# Side-chain changes in a minibinder for pyruvate formate-lyase activating enzyme

The target is a Streptomyces pyruvate formate-lyase activating enzyme, or possibly one domain of it.

Target sequence: MTLTGGEPLLQPAFTAAVLRRCKEAALHTALDTSGFLGARASDELLADTDLVLLDVKSFDVPMYRKLTGGALAPTVNFATRLDRLGRRVWIRYVLVPGWTDDEDAVDGLAAFLSGLACVERVDILPFHKLGAAKYDALGVPFPLRDTPVPDRTLVDRVRVRFREHGLMAH

Starting binder: PSAAELHDREQERLLRFFQNMTRELVRQGATVAQLRQLAHFVSGELDPKHLARYLAHIGEQIAIVEAR

The predicted pose of the binder on its target:
């Protein structure tokens, strides 16, 4: 059971109640979150969560604010807390040419994640115009309709950069 | 039993679990917005046949909440 869409931590009590019931029924539980409200996740909520799918919108602070209207720091703090708690984390990173393909930001994220034992894999997700619902899930306004889809070479180079930091990148 | 029959039995169990969980959450004061979010969560777990049945069920639950 994957809790996703609209940021589940906007409703922390409801999200916790759903996770608890699914966990009691022996369903695999996953929380799909940007982590910007990570402080609202209690230790109990996280104990009922088998896997956190953590969307890192960007590792460049100005770009993160441009994409989301918010701050990167809460997401970074949440990832660090998940590592301290020994939770399982998969990172999702949507690759958008001209927005999230900055090499310094990619290397900075990869270096940060490589210091976290909780990160089991990093999914590099190429931006798709046909994936408008996915953009709604990421909380990014659809001004990206004119943005090009990344070519295979760009996607492969970014995956290699994460792998060079010792991460399981796909 | 065939792989298709095992899949259908698993889907039926999941559907019944989600229907029961939805009724319980409504009894405990779930809002229409929370039920719409729950439908989105469940949509990833059910094949088209069982999802259609779940969406009918949650529509009835939403109507109950709206009538209050």
């Amino acid at each position: 059971m994957t809790l996703t869409g609209g940021e589940p931590l906007l409703q922390p009590a409801f999200t916790a109640a759903v996770l608890r019931r699914c966990k009691e029924a022996a369903l695999h539980t996953a929380l799909d979150t940007s982590g910007f409200l990570g402080a609202r996740a209690s230790d109990e909520l996280l104990a009922d969560t088998d896997l956190v799918l953590l969307d890192v919108k960007s590792f460049d602070v100005p770009m993160y604010r441009k994409l989301t209207g918010g701050a990167l720091a809460p997401t970074v703090n949440f990832a660090t807390r998940l590592d301290r708690l020994g939770r399982r984390v998969w990172i999702r990173y949507v690759l958008v040419p001209g927005w999230t393909d900055d090499e310094d930001a990619v290397d900075g994220l990869a270096a940060f994640l490589s210091g976290l034992a909780c990160v089991e894999r990093v999914d590099i997700l190429p931006f798709h115009k046909l994936g408008a619902a996915k953009y709604d899930a990421l909380g990014v306004p659809f001004p990206l309709r004119d943005t090009p889809v990344p070519d295979r070479t760009l996607v492969d180079r970014v995956r290699v950069r994460f792998r060079e930091h010792g991460l399981m990148a796909h | 039993p065939s792989a298709a029959e095992l899949h259908d039995r698993e889907q039926e169990r999941l559907l019944r679990f989600f229907q029961n969980m939805t009724r319980e959450l409504v009894r405990q004061g779930a809002t229409v917005a929370q039920l719409r979010q729950l439908a989105h969560f469940v949509s990833g777990e059910l094949d088209p046949k069982h999802l259609a049945r779940y969406l009918a069920h949650i529509g009835e639950q939403i109507a109950i909440v709206e009538a209050r």

All structures and outcomes described here are computed predictions rather than measurements.

## 1. Q28→D/H40→D

The binder mutant Q28→D/H40→D is predicted to improve binding. On helix 1, Q28 only grazes target R21, whereas the negatively charged D28 forms a salt bridge with it. On helix 2, D40 gives up the histidine's contact with target T4. The new charge pair plausibly outweighs that loss. Both mutations enter the baseline, the best design so far.

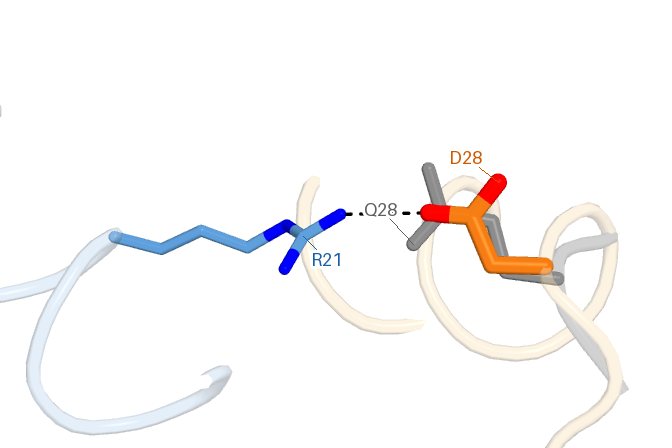
Q28→D beside target R21, with the old side chain gray, the new one orange and the target's residues blue. These views use one predicted model apiece and draw its polar contacts as dashes; the text counts only contacts that most of the models share.

## 2. Q37→Y/L38→Y

Q37→Y/L38→Y is expected to be a much weaker binder and is set aside. In the baseline's helix 2, L38 rests against target F14 and V18, while Q37 skims the surface. Two bulky rings may not fit here, but the mutant cannot be placed reliably, so its contacts are unknown.

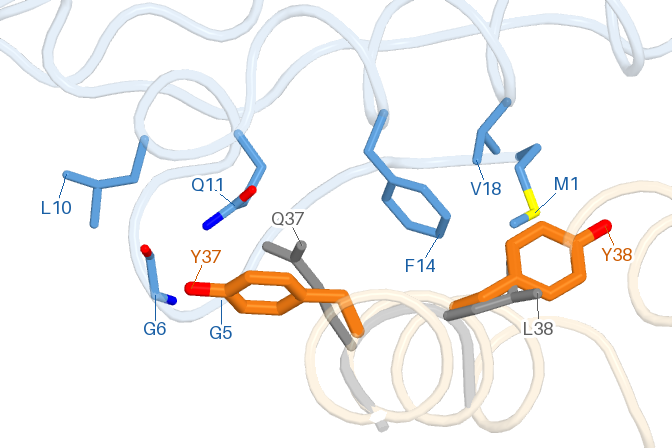
Q37→Y/L38→Y laid onto the baseline pose, with target M1, G5, G6, L10, Q11, F14 and V18.

## 3. F17→W

F17→W is predicted to impair binding severely, so F17 stays. This helix 1 phenylalanine lies against target C22, A25 and L27. Tryptophan keeps those partners and adds target R21, so the contacts do not explain the result. The larger ring may fit the patch less comfortably.

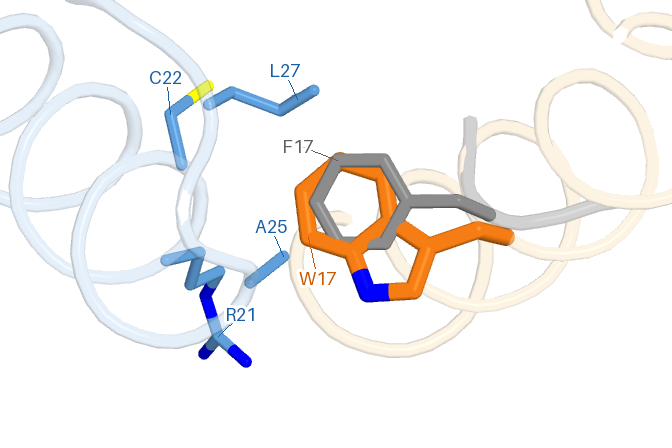
F17→W with target R21, C22, A25 and L27.

## 4. A3→D/L25→A

A3→D/L25→A is a far poorer predicted binder, and the baseline stands. In helix 1, position 3 makes no lasting target contact in either form. L25 meets target F14 and R21, which alanine cannot reach, and binder D28 also loses its salt bridge. The shortened side chain is therefore the likelier cause.

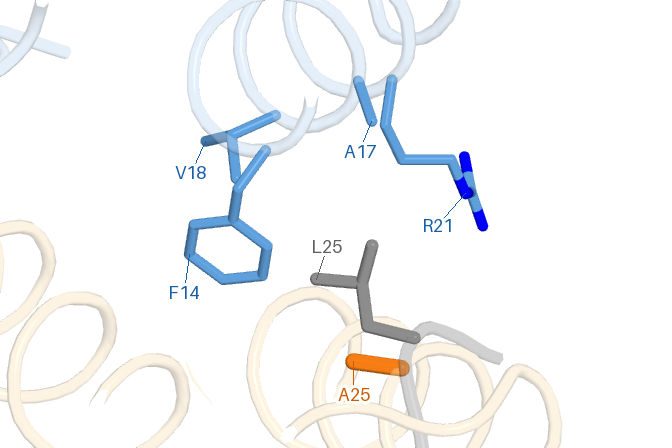
L25→A with target F14, A17, V18 and R21.

## 5. M21→Q/Q34→S

With M21→Q/Q34→S, a much weaker binder is expected, and neither mutation is kept. Binder M21 covers target V18 and R21, while Q34, on helix 2, hydrogen-bonds to target Q11 and touches target F14. The mutant docks differently: its Q21 bonds to the backbone of target F59 and V61, and its S34 to target N77 and T80. This suggests that the original site has lost important support.

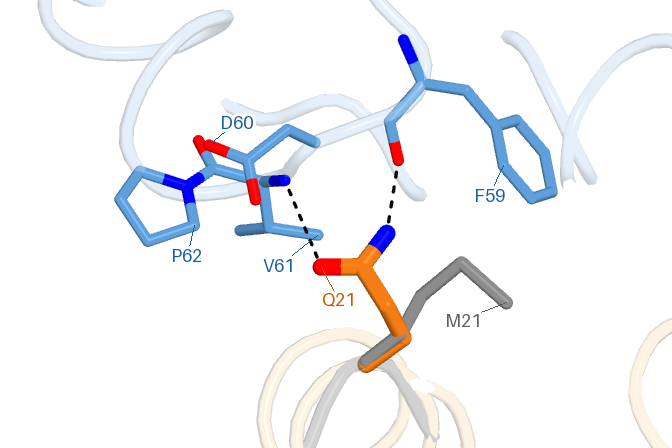
M21→Q with the old binder laid onto the new pose, beside target F59, D60, V61 and P62.

## 6. A30→L/D40→H

A30→L/D40→H gives a better predicted binder and becomes the baseline. In the loop after helix 1, leucine settles against target F14, which alanine hardly reaches. The restored H40 again meets target T4, and binder E45 regains a hydrogen bond to the backbone of target M1. Either mutation could be responsible.

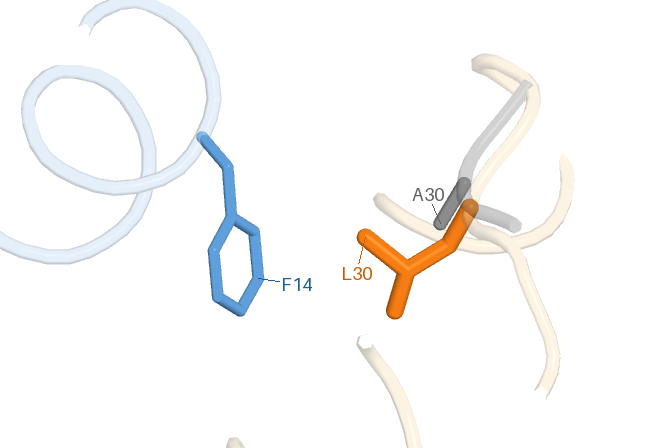
A30→L beside target F14.

## 7. F18→R

F18→R is predicted to impair binding greatly and is dropped. From helix 1, F18 contacts the nonpolar target residues M1 and L27, and arginine retains only M1. A flexible, charged side chain is probably a poor substitute for a ring on this greasy surface.

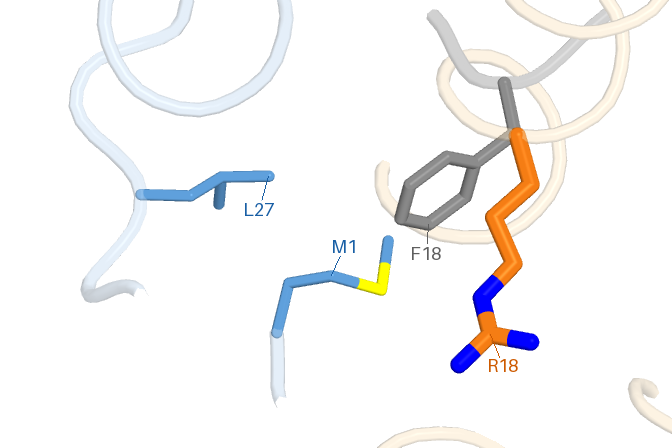
F18→R with target M1 and L27.

## 8. L25→F/Q34→D

The mutant L25→F/Q34→D is expected to be a far weaker binder, leaving the baseline unchanged. Where L25 touches target R21, F25 also spreads over target F14, A17 and V18, but binder D28 loses its salt bridge. D34 still bonds to target Q11 yet no longer touches target F14. The ring may disturb the arginine, or aspartate may be too short and polar.

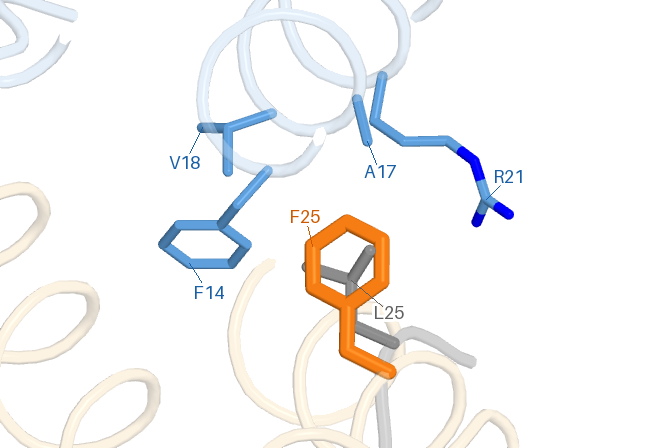
L25→F with target F14, A17, V18 and R21.

## 9. Q34→Y/F41→Y

Q34→Y/F41→Y makes a much poorer predicted binder and is discarded. On helix 2, Y34 still touches target Q11 and F14 but lacks glutamine's hydrogen bond. Y41 meets target M1, L3, T4 and F14, just as F41 does. The cost could come from the lost bond or from burying an unpaired hydroxyl.

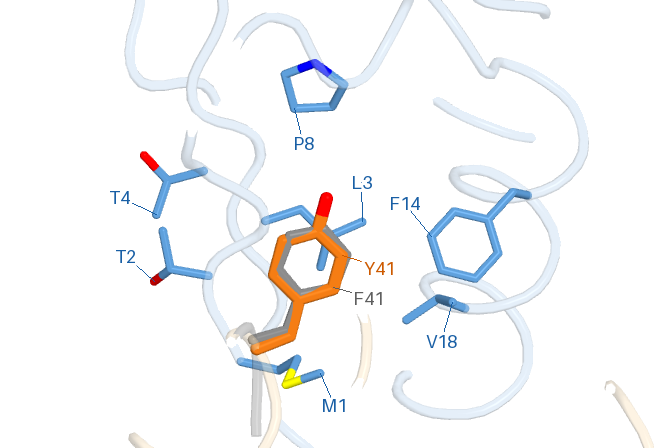
F41→Y with target M1, T2, L3, T4, P8, F14 and V18.

## 10. F41→W

F41→W is predicted to improve binding and joins the baseline. Tryptophan keeps the phenylalanine's partners, extends to target P8 and V18, and hydrogen-bonds to the backbone of target T4. This site appears to suit both the indole's broad nonpolar face and its NH donor.

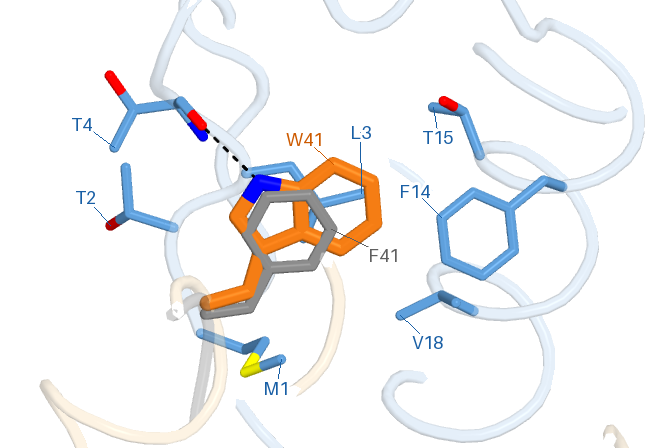
F41→W with target M1, T2, L3, T4, F14, T15 and V18.

## 11. E24→Q/V42→F

E24→Q/V42→F is expected to be a much weaker binder and is not retained. On helix 1, the salt bridge from E24 to target R21 gives way to a neutral glutamine's hydrogen bond. On helix 2, V42 only brushes target M1, whereas F42 presses against target M1, V18 and C22, and binder F18 loses its contact with that methionine. Lost charge and crowding are both plausible causes.

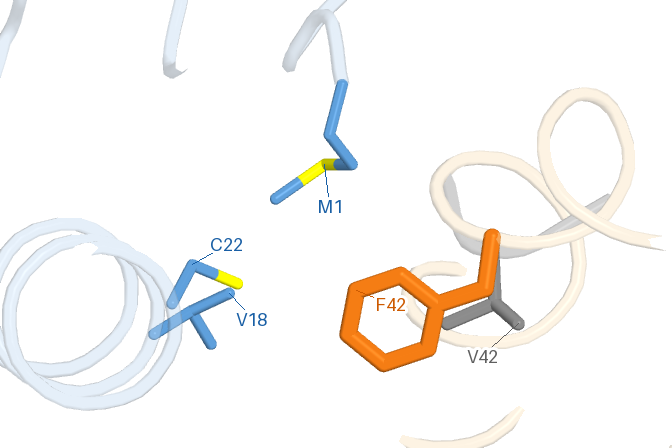
V42→F with target M1, V18 and C22.

## 12. L14→R

L14→R leaves predicted binding about the same, and the baseline keeps L14. This helix 1 leucine scarcely reaches target L27, and arginine finds no stable partner, so the position seems peripheral.

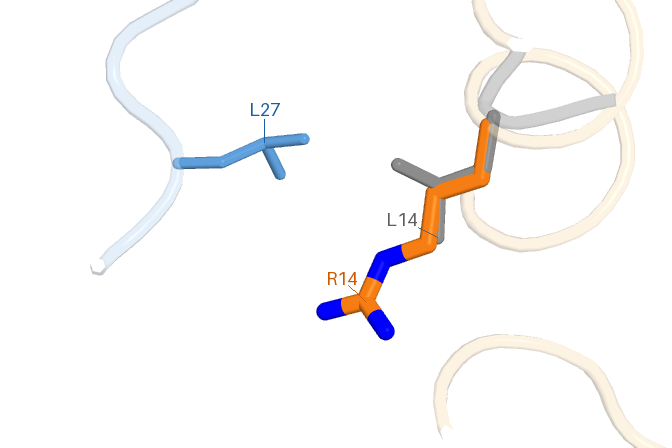
L14→R near target L27.

## 13. W41→F/P48→E

Together, W41→F/P48→E are predicted to impair binding sharply, so the baseline holds. F41 gives up target P8, V18 and the backbone bond to target T4. Position 48, in helix 3, has no steady target contact either way. Since mutant 10 isolates the opposite exchange at 41, losing tryptophan is the likely cause.

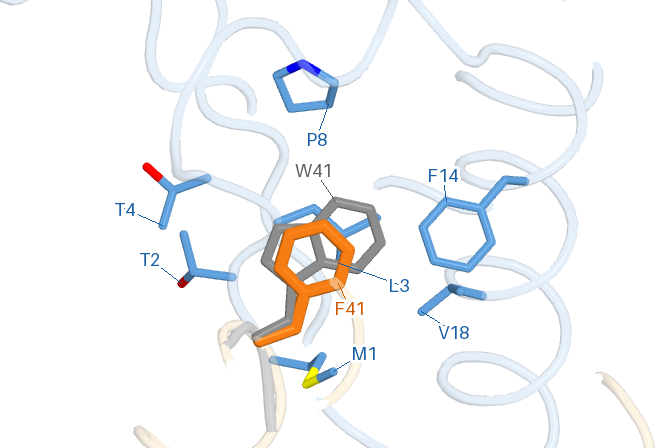
W41→F with target M1, T2, L3, T4, P8, F14 and V18.

## 14. F17→Y/L38→M

F17→Y/L38→M is a poorer predicted binder and is not carried forward. Y17 gains a hydrogen bond to the backbone of target R21 but leaves target C22 and L27. M38 keeps leucine's contact with target V18 and adds target F14, while binder D28 loses its salt bridge. The hydroxyl may draw the ring off its nonpolar patch, though methionine could also contribute.

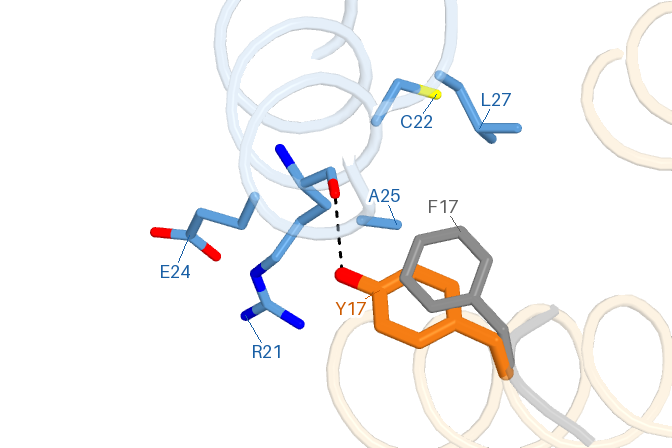
F17→Y with target R21, C22, E24, A25 and L27.

## 15. L30→A/A56→K

L30→A/A56→K is expected to bind about as well as the baseline, which stays. Position 56, in helix 3, engages the target in neither form. A30 largely withdraws from target F14, but binder L25 and L38 now touch that ring and may compensate. This hints that mutant 6 owes more to H40, although W41 has since changed the setting.

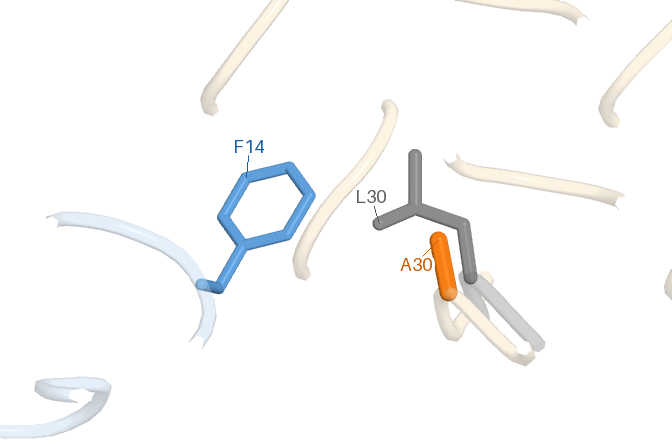
L30→A beside target F14.

## 16. L30→V

Predicted binding is essentially unchanged by L30→V, and L30 remains. Valine, like leucine, leans on target F14, so this loop position apparently accepts nonpolar side chains of several sizes.

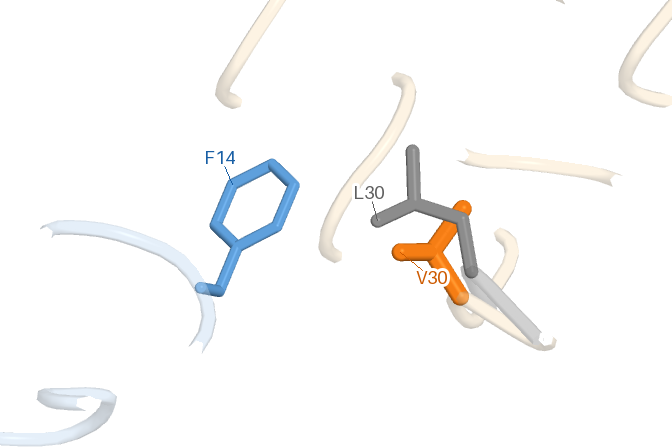
L30→V beside target F14.

## 17. F17→K/F18→I

F17→K/F18→I is a far poorer predicted binder and is rejected. K17 trades the ring's packing against target R21, C22, A25 and L27 for a hydrogen bond to the backbone of target A25. I18 loses target M1 and only grazes target L27. Removing both rings probably leaves this nonpolar patch poorly covered.

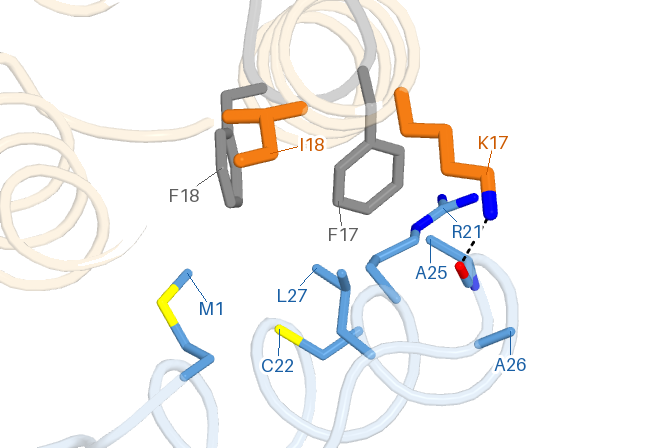
F17→K/F18→I with target M1, R21, C22, A25, A26 and L27.

## The final design and what the target favors

The best design is mutant 10, which carries Q28→D/A30→L/F41→W relative to the start and is a far better predicted binder.

Final binder: PSAAELHDREQERLLRFFQNMTRELVRDGLTVAQLRQLAHWVSGELDPKHLARYLAHIGEQIAIVEAR

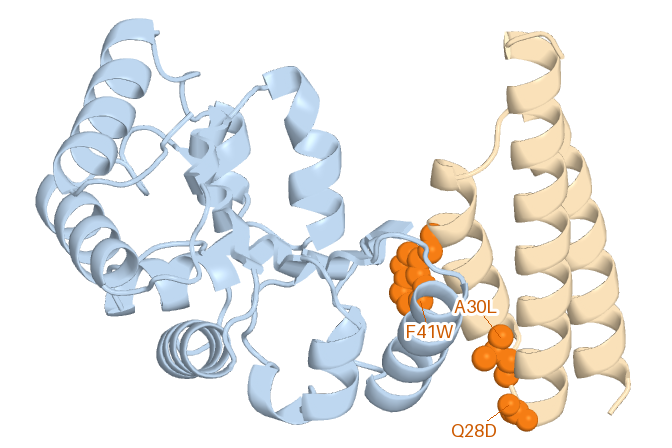
The final complex, with the target pale blue, the binder pale orange and the side chains that differ from the start as orange spheres.

The predictions favor aromatic rings matched to their sites. Binder position 41 prefers tryptophan, which spans the nonpolar surface around target M1, L3, P8, F14 and V18 and bonds to the backbone of target T4. Binder positions 17 and 18 prefer phenylalanine, together covering target M1, C22, A25 and L27.

Around target R21, the favored binder supplies acidic E24 and D28 to pair with the charge, and nonpolar M21 and L25 to lie along the side chain. On helix 2, it keeps Q34 for a hydrogen bond to target Q11 and L38 against target V18. These preferences are less certain because they rest on paired mutations. Binder positions 14, 30 and 56 appear tolerant.

The predictions argue against tryptophan at 17 and arginine at 18 and, more tentatively, against polar residues at 17 or 21 and new rings at 25, 34, 37, 38 or 42. Extra contact alone is a poor guide, especially when it comes at the expense of a salt bridge to target R21.